# Antibody recognition of an acidic helical site on a RelE/ParE toxin

A surface that mixes carboxylates with hydrophobic side chains poses a double problem: a binder has to cover the nonpolar groups without leaving charges cut off from both water and partners. The target here, a type II toxin-antitoxin system RelE/ParE family toxin from Robiginitomaculaceae, presents such a surface, mostly on helices.

Target sequence: MRRVKWAEKAEAEFLEAIDYISDDNPNAAEAVRQRIIETANLLGRRPIGRPGRMLNVYEKTVLKTSYILAYEVTDEEINIIRVIHSAQNWTPQNWPKD

Starting antibody Fv: VH: QVQLQESGPGLVKPSETLSLTCTVSGGPLLSPRYHQGWIRQPPGKGLEWIGSIRKSGRAYYNPSLKSRVTISVDTSKNQFSLKMNSMTAADTAVYYCARARYSLDSGFNTILYIGFDYWGQGTLVTVSS VL: QSALTQPPSVSGAPGQRVAISCTGSSADIGSGNDVHWYQQLPRTAPKLLIYGNSYRASGVPDRFSGSQSGTSASLVITGLQPEDEADYFCQSGSFVRGPSVFGTGTKVTVL

Predicted complex (target, then binder):
């Protein structure tokens, strides 16, 4: 079982996504918040994602949402580095530096 | 250090509109980590949340006051404002601006609402003829 | 939306334990809504004391503790000191629904 942690950019993206949805639909925002947290916790228990667009980065779609978690894996940790809306293009230039 | 300072008139006539401004210094006005809020306290009484404003600039309000309250932002001045219409004697209170903070607790992978961690000094608004 | 219910006052001698209750509906406490506590000294702005039901704000002594169960929350002060004489307010809120409901307030008197 790997410990799950969040990079600062991923934390900000998570908060921004939920705050954005909350403007008009608090119940949907709560559902998306829960699904993202559940997916993140599952990543610590099992290797359920696939290799992503960047070397040593994996991606996991958050089921029943439009969000994708991008993360790094070590022997002890899952480091979530991005929370991406699936309609948004991300590139190496958009990648968090920390 | 983050500081919040209320400004505006201390005296308002009945039926008129209160207009208050909060200036934020030492930190950003808008962020996914903060909601900016207004709270009031009638003399000798408890705290009443009036409303808060999100990163988007969209406000949300105490339902009991919603029909007569507007909160807005001016990002160029790092300020947010309160307008409250149709003031009565019952609206006499100290008015506070404050900042609510949110953070992700990585130990439990959840969002913590930290509460209003910075408050202005408060400004007394008296509604009288 | 109704205010959260708190006792109007509690008192204790120095060194004693006092507890302040905060009760609401299931829409106010629990189900994703956490309880926060504020201390207000006379003629000052409120100060955040406890957040997220049980986390102490920076600089708050260990003698202050918070807990939540069901639709109720509690603030406990152990080793009561003269400077703890103040008004205490609970508040419910969450990131999604935002801060909203304050308690009715409790005056703590140190005898």
């Amino acid at each position: 079982m790997r410990r799950v942690k969040w990079a600062e950019k991923a934390e900000a993206e998570f908060l921004e996504a939920i705050d954005y949805i909350s403007d008009d639909n608090p119940n949907a925002a709560e559902a998306v918040r829960q699904r993202i947290i559940e997916t993140a916790n599952l990543l610590g228990r099992r290797p359920i994602g696939r290799p992503g667009r960047m070397l040593n980065v994996y991606e996991k779609t958050v089921l029943k949402t439009s969000y994708i978690l991008a993360y790094e894996v070590t022997d002890e940790e899952i480091n979530i580095i991005r929370v991406i809306h699936s309609a948004q293009n991300w590139t190496p230039q958009n990648w968090p530096k920390d | 250090q983050v500081q919040l300072q209320e400004s505006g008139p201390g005296l308002v006539k009945p039926s008129e509109t209160l207009s208050l401004t909060c200036t934020v210094s030492g930190g950003p006005l808008l962020s996914p980590r903060y909601h900016q809020g207004w709270i009031r306290q009638p003399p000798g009484k408890g705290l009443e949340w009036i409303g808060s404003i999100r990163k988007s600039g969209r406000a949300y309000y105490n339902p009991s006051l919603k029909s007569r309250v507007t909160i807005s932002v001016d990002t160029s001045k790092n300020q947010f404002s309160l307008k409250m219409n149709s003031m009565t004697a019952a609206d006499t209170a100290v008015y506070y601006c404050a900042r609510a903070r949110y953070s992700l607790d990585s130990g439990f992978n959840t969002i913590l609402y930290i509460g209003f961690d910075y408050w202005g000094q408060g400004t007394l608004v008296t509604v009288s003829s | 939306q109704s205010a959260l219910t708190q006792p109007p006052s509690v008192s204790g001698a120095p060194g004693q334990r006092v507890a302040i209750s905060c009760t609401g509906s299931s829409a106010d406490i629990g189900s994703g809504n956490d309880v926060h506590w504020y201390q207000q000294l006379p003629r000052t702005a409120p100060k955040l004391l406890i957040y997220g039901n049980s986390y102490r704000a920076s600089g708050v002594p260990d003698r202050f503790s918070g807990s939540q169960s069901g639709t109720s929350a509690s603030l406990v002060i152990t080793g009561l000191q003269p400077e703890d004489e103040a008004d205490y307010f609970c508040q419910s809120g969450s990131f999604v629904r935002g801060p909203s409901v304050f308690g009715t307030g409790t005056k703590v008197t140190v005898l």

Every structure and outcome here is computed, and none is measured. Residues are numbered sequentially along each chain.

At the start, heavy-chain CDR1 and CDR2 face a row of target acids from E11 to D24. The CDR3 loops of both chains cover nonpolar target residues, including W6, F14, L15 and I18. Each step is compared with the parent sequence, the best design up to that point.

## The heavy-chain loops along the acidic helix

Step 1, heavy-chain L104→I, leaves computed binding about the same. Either isomer rests against target W6, E11 and F14 and forms a backbone hydrogen bond to E11, so the patch appears to accept both shapes. Elsewhere, heavy-chain R58 loses its hydrogen bond to the backbone of target D23. The mutation is not kept.

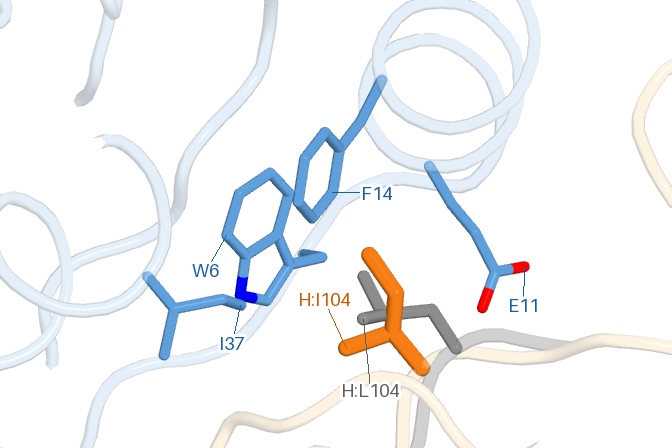
Heavy-chain L104→I, with the old side chain in gray, the new one in orange and target W6, E11, F14 and I37 in blue. In every panel, a dashed line is a polar contact in that particular model; the text goes by what most predictions agree on, which may be fewer bonds.

In step 2, heavy-chain R33→N + R54→Y underperforms in silico. In the parent sequence, heavy-chain R33 forms a salt bridge with target E11, and heavy-chain R54 pairs with target D19 and D23. The model cannot place the variant reliably, so its contacts are unknown. Removing two positive charges opposite an acidic helix is a plausible cause.

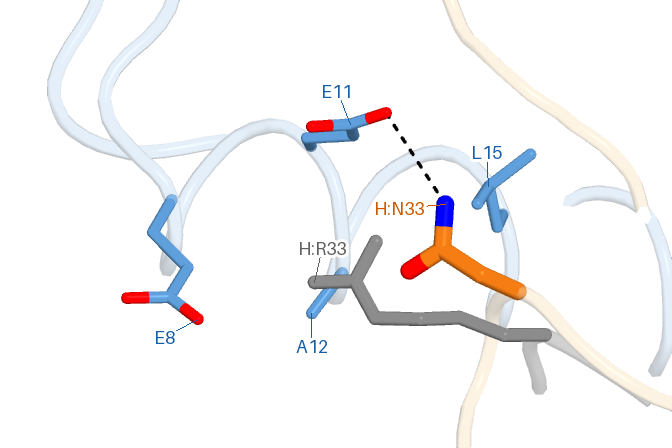
Heavy-chain R33→N beside target E8, E11, A12 and L15.

Heavy-chain R54→Y alone, in step 3, performs on a par with the parent sequence in silico. Tyrosine only grazes target D19, giving up the arginine's salt bridges, and light-chain R97 loses its hydrogen bond to target N27. Those bridges seem dispensable here, which suggests that the previous decline needed the heavy-chain R33 mutation, alone or in combination. The parent sequence stands.

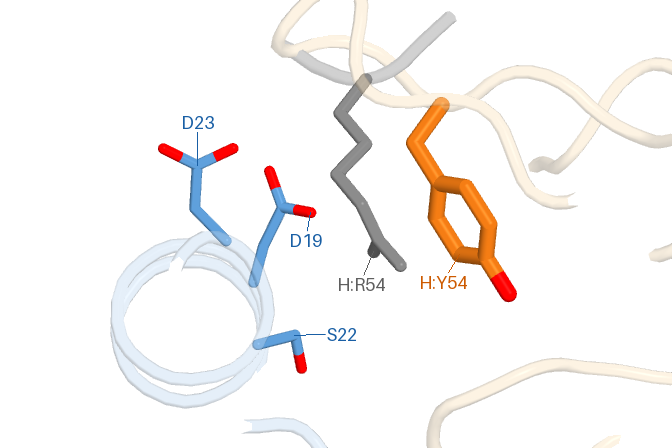
Heavy-chain R54→Y beside target D19, S22 and D23.

Step 4 brings heavy-chain R58→K, and computed binding holds steady. Lysine still lies against target D23 and hydrogen-bonds to its backbone, but lacks the arginine's salt bridge to target D24. That ion pair apparently adds little, as is common where water competes for charges. Arginine is retained.

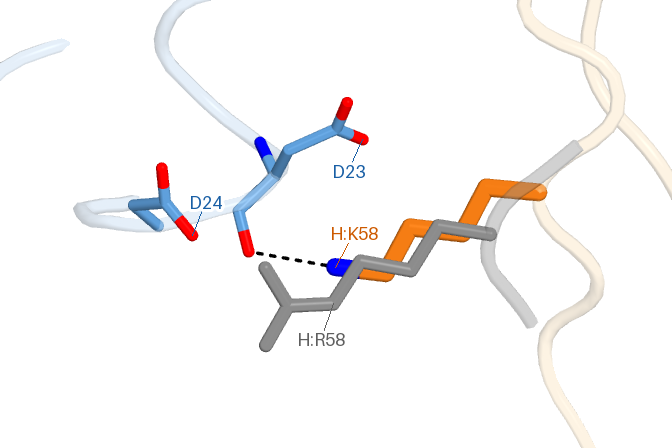
Heavy-chain R58→K beside target D23 and D24.

## Light-chain CDR3 and the surroundings of target D19

With light-chain V96→I, step 5 is more likely to bind, by the model. Valine contacts target P26, A29 and E30; isoleucine, one carbon larger, keeps these and also reaches target I18. Heavy-chain I111 trades target F14 for I18, and heavy-chain K55 gains a backbone hydrogen bond to target D19, while heavy-chain R58 loses its bond to the target backbone. Fuller nonpolar packing around target I18 is the likely benefit. This variant becomes the parent sequence.

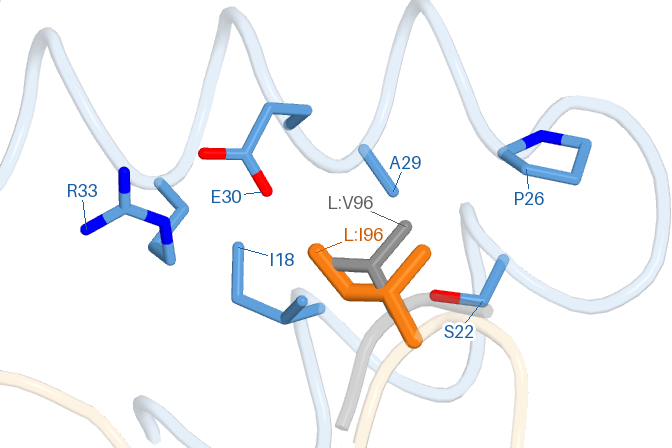
Light-chain V96→I among target I18, S22, P26, A29, E30 and R33.

Step 6 repeats heavy-chain R58→K on the new parent sequence, with no appreciable change in computed binding. Here arginine and lysine both form salt bridges with target D23 and D24, so one cation seems to stand in for the other. The mutation is not carried forward.

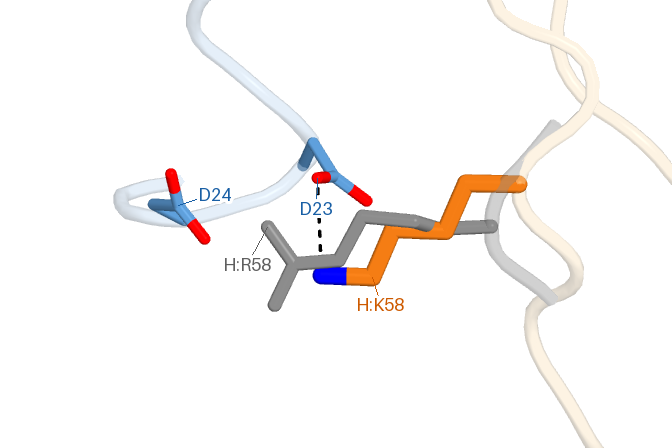
Heavy-chain R58→K near target D23 and D24.

In step 7, heavy-chain R54→L + S56→T sends computed binding sharply down. The arginine pairs with target D19 and D23, and the serine hydrogen-bonds to D23, but the variant yields no dependable structure for comparison. Leucine cannot pair with a carboxylate, and threonine's extra methyl may disturb the neighbouring hydrogen bond. Since tyrosine is tolerated at heavy-chain position 54, lost charge alone is an unlikely explanation, and neither mutation can be singled out.

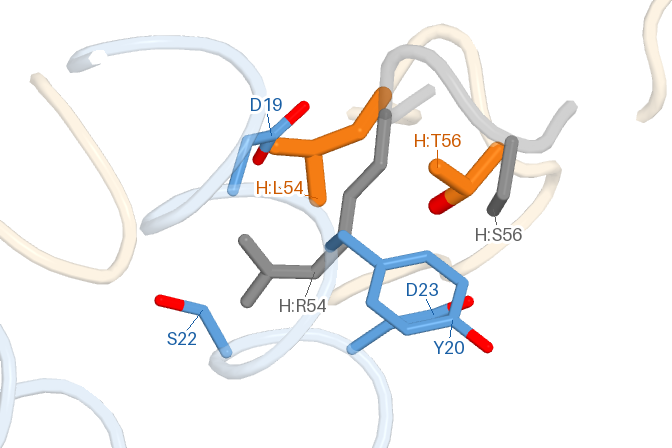
Heavy-chain R54→L + S56→T, superimposed on the parent sequence's pose, with target D19, Y20, S22 and D23.

Heavy-chain H35→N + R54→H, step 8, is less likely to bind, by the model. Both original residues engage target D19, the histidine through a hydrogen bond and the arginine through a salt bridge. Afterwards, the asparagine makes no lasting contact, the new histidine merely brushes D19, and the antibody shifts on the target. Taking both partners from one carboxylate may cost more than taking one.

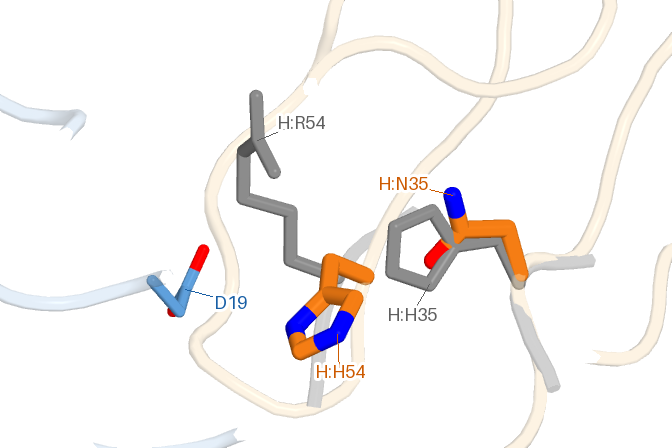
Heavy-chain H35→N + R54→H at target D19, with the old binder superimposed on the new pose.

Step 9, light-chain F95→N, underperforms in silico. The phenylalanine ring lies across target L15, I18 and D19, whereas the small, polar asparagine finds no stable contact. The pose moves, and heavy-chain P32 also loses touch with target L15. The ring probably helps seat the antibody by covering the nonpolar side of this helix.

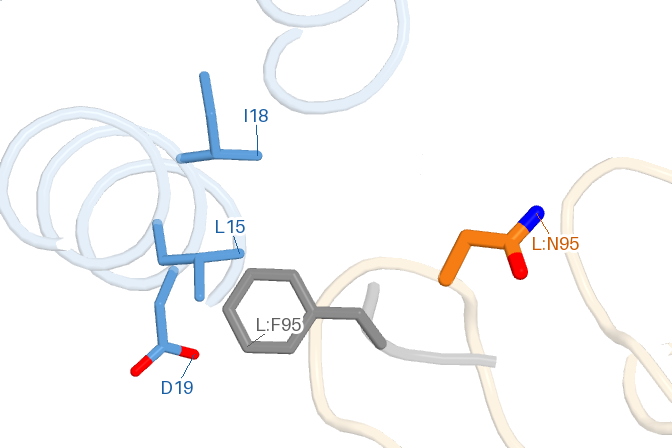
Light-chain F95→N beside target L15, I18 and D19.

## The target helix from E8 to I18

Step 10 combines heavy-chain R33→N + R58→F, and computed binding stays level. Heavy-chain R33 pairs with target E11, contacts A12 and hydrogen-bonds to the backbone of E8; asparagine replaces all this with a hydrogen bond to E11. Phenylalanine stays against target D23 without the salt bridges of heavy-chain R58. A neutral hydrogen bond may suffice at target E11, although new packing by both CDR3 loops could be compensating. Neither mutation is kept.

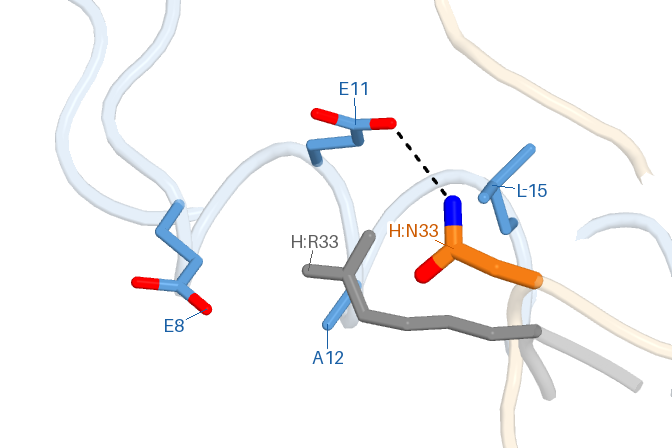
Heavy-chain R33→N near target E8, E11, A12 and L15.

In step 11, heavy-chain K55→N + light-chain F95→I is about as likely to bind as the parent sequence, by the model. Asparagine loses the lysine's salt bridge to target E16 but keeps the backbone hydrogen bond to D19. Isoleucine only skims target L15, I18 and R33. Set against step 9, this hints that a smaller residue can replace the ring if it is nonpolar, though the accompanying mutation clouds the comparison. The parent sequence is unchanged.

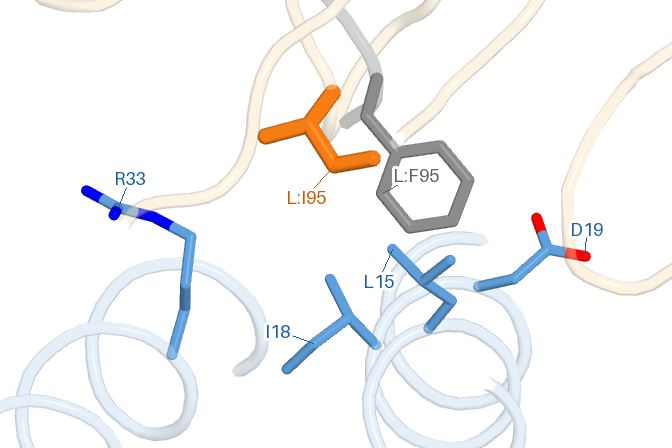
Light-chain F95→I beside target L15, I18, D19 and R33.

With heavy-chain L104→T + I111→Y in step 12, computed binding goes down. Threonine keeps contact with target E11 but loses W6, F14 and the backbone hydrogen bond. Tyrosine settles against target W6, F14 and I37, leaving the isoleucine's place on L15, I18 and R33. The antibody shifts, and heavy-chain CDR1 loses contacts. A smaller polar residue together with a bulkier aromatic one seems to fit this hydrophobic patch poorly, but their separate effects are unknown.

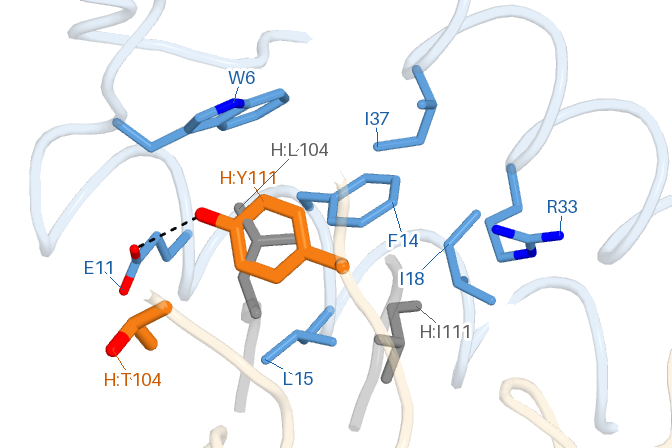
Heavy-chain L104→T + I111→Y among target W6, E11, F14, L15, I18, R33 and I37.

Heavy-chain R33→K, step 13, underperforms in silico. Lysine keeps the charge but makes only glancing contact with target E8, E11 and L15, losing both the salt bridge and the hydrogen bond. Since asparagine bonds to target E11 in step 10, a well-placed polar group may matter more here than positive charge itself.

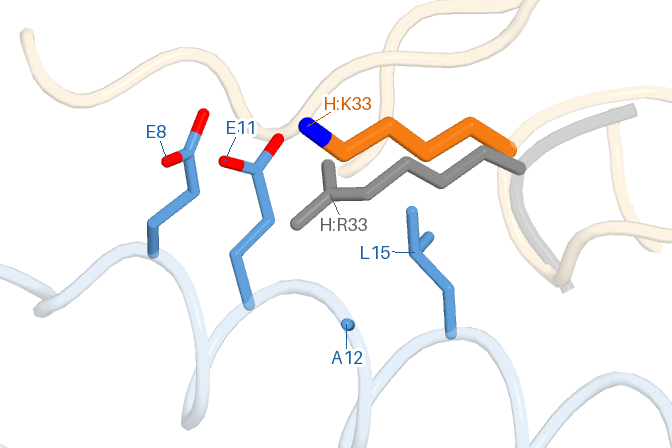
Heavy-chain R33→K beside target E8, E11, A12 and L15.

## Heavy-chain CDR3 between target W6 and I37

Step 14 introduces heavy-chain T110→D, and computed binding goes up by a large margin. Threonine scarcely reaches target R33, whereas aspartate forms a salt bridge with it and lies against target I37. Next door, heavy-chain N109 gains contact with target V4 and A40, and heavy-chain I111 with target F14. The carboxylate meets a basic residue in a largely acidic site, and this pairing probably helps settle the whole loop. The mutation joins the parent sequence.

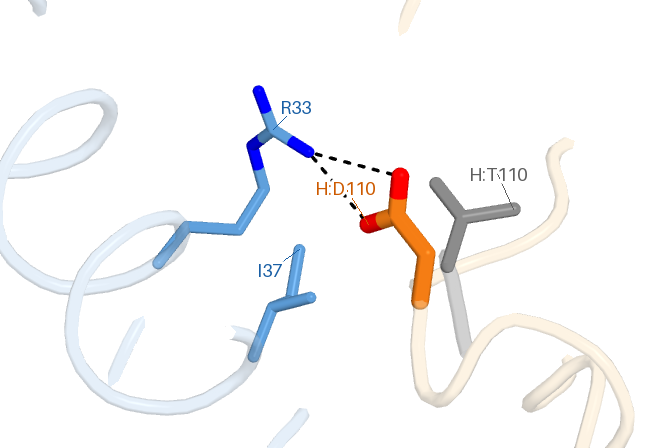
Heavy-chain T110→D beside target R33 and I37.

In step 15, heavy-chain L104→I + F108→T outperforms that parent sequence in silico. Isoleucine keeps target W6, E11 and F14 and adds L15, though the backbone hydrogen bond to E11 is lost. Heavy-chain Y102 also reaches target L15. Threonine, like the phenylalanine it replaces, only brushes target I37 and N41, so its contacts explain little. Better coverage of target L15 may help, but heavy-chain L104→I alone is neutral in step 1, and the gain can be assigned only to the pair. Both mutations are kept.

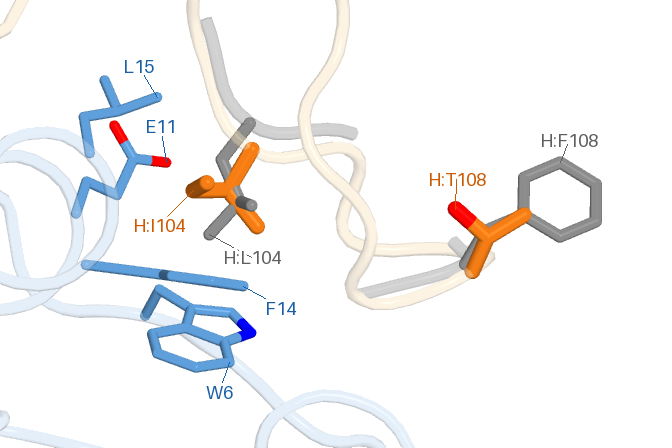
Heavy-chain L104→I + F108→T with target W6, E11, F14 and L15.

## The interface as a whole

The best design carries light-chain V96→I and heavy-chain L104→I + F108→T + T110→D. It far outperforms the starting antibody in silico, and its interface is predicted with confidence.

Final sequence: VH: QVQLQESGPGLVKPSETLSLTCTVSGGPLLSPRYHQGWIRQPPGKGLEWIGSIRKSGRAYYNPSLKSRVTISVDTSKNQFSLKMNSMTAADTAVYYCARARYSIDSGTNDILYIGFDYWGQGTLVTVSS VL: QSALTQPPSVSGAPGQRVAISCTGSSADIGSGNDVHWYQQLPRTAPKLLIYGNSYRASGVPDRFSGSQSGTSASLVITGLQPEDEADYFCQSGSFIRGPSVFGTGTKVTVL

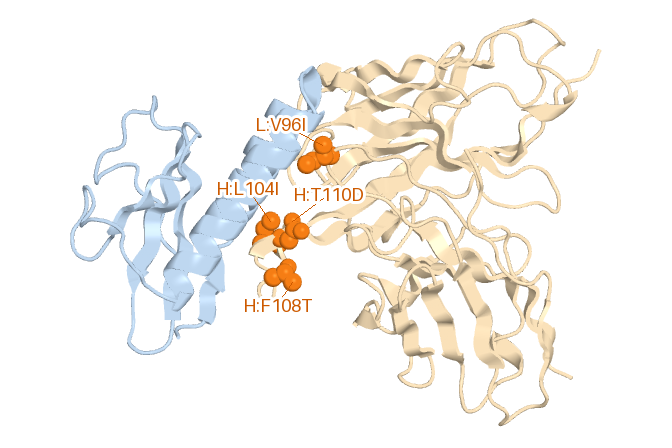
The final complex, with the target in pale blue, the antibody in pale orange and side chains that differ from the start as orange spheres.

The predictions favor a nonpolar core over target W6, F14, L15 and I18, made of aliphatic residues at heavy-chain 104 and 111, a hydrophobic residue at light-chain 95 and isoleucine at light-chain 96. Beside it, they strongly favor aspartate at heavy-chain 110, opposite target R33. Threonine at heavy-chain 108 is supported only together with isoleucine at 104.

Along the acidic helix, they favor polar groups that reach their partners: heavy-chain 33 for target E11, and heavy-chain H35, R54 and S56 as a group for target D19 and D23. Positive charge at heavy-chain 55 and 58 appears less important. The changes to avoid, by the model, are lysine at heavy-chain 33, a small polar residue at light-chain 95, threonine with tyrosine at heavy-chain 104 and 111, and replacement of heavy-chain R54 together with another partner of the acidic row.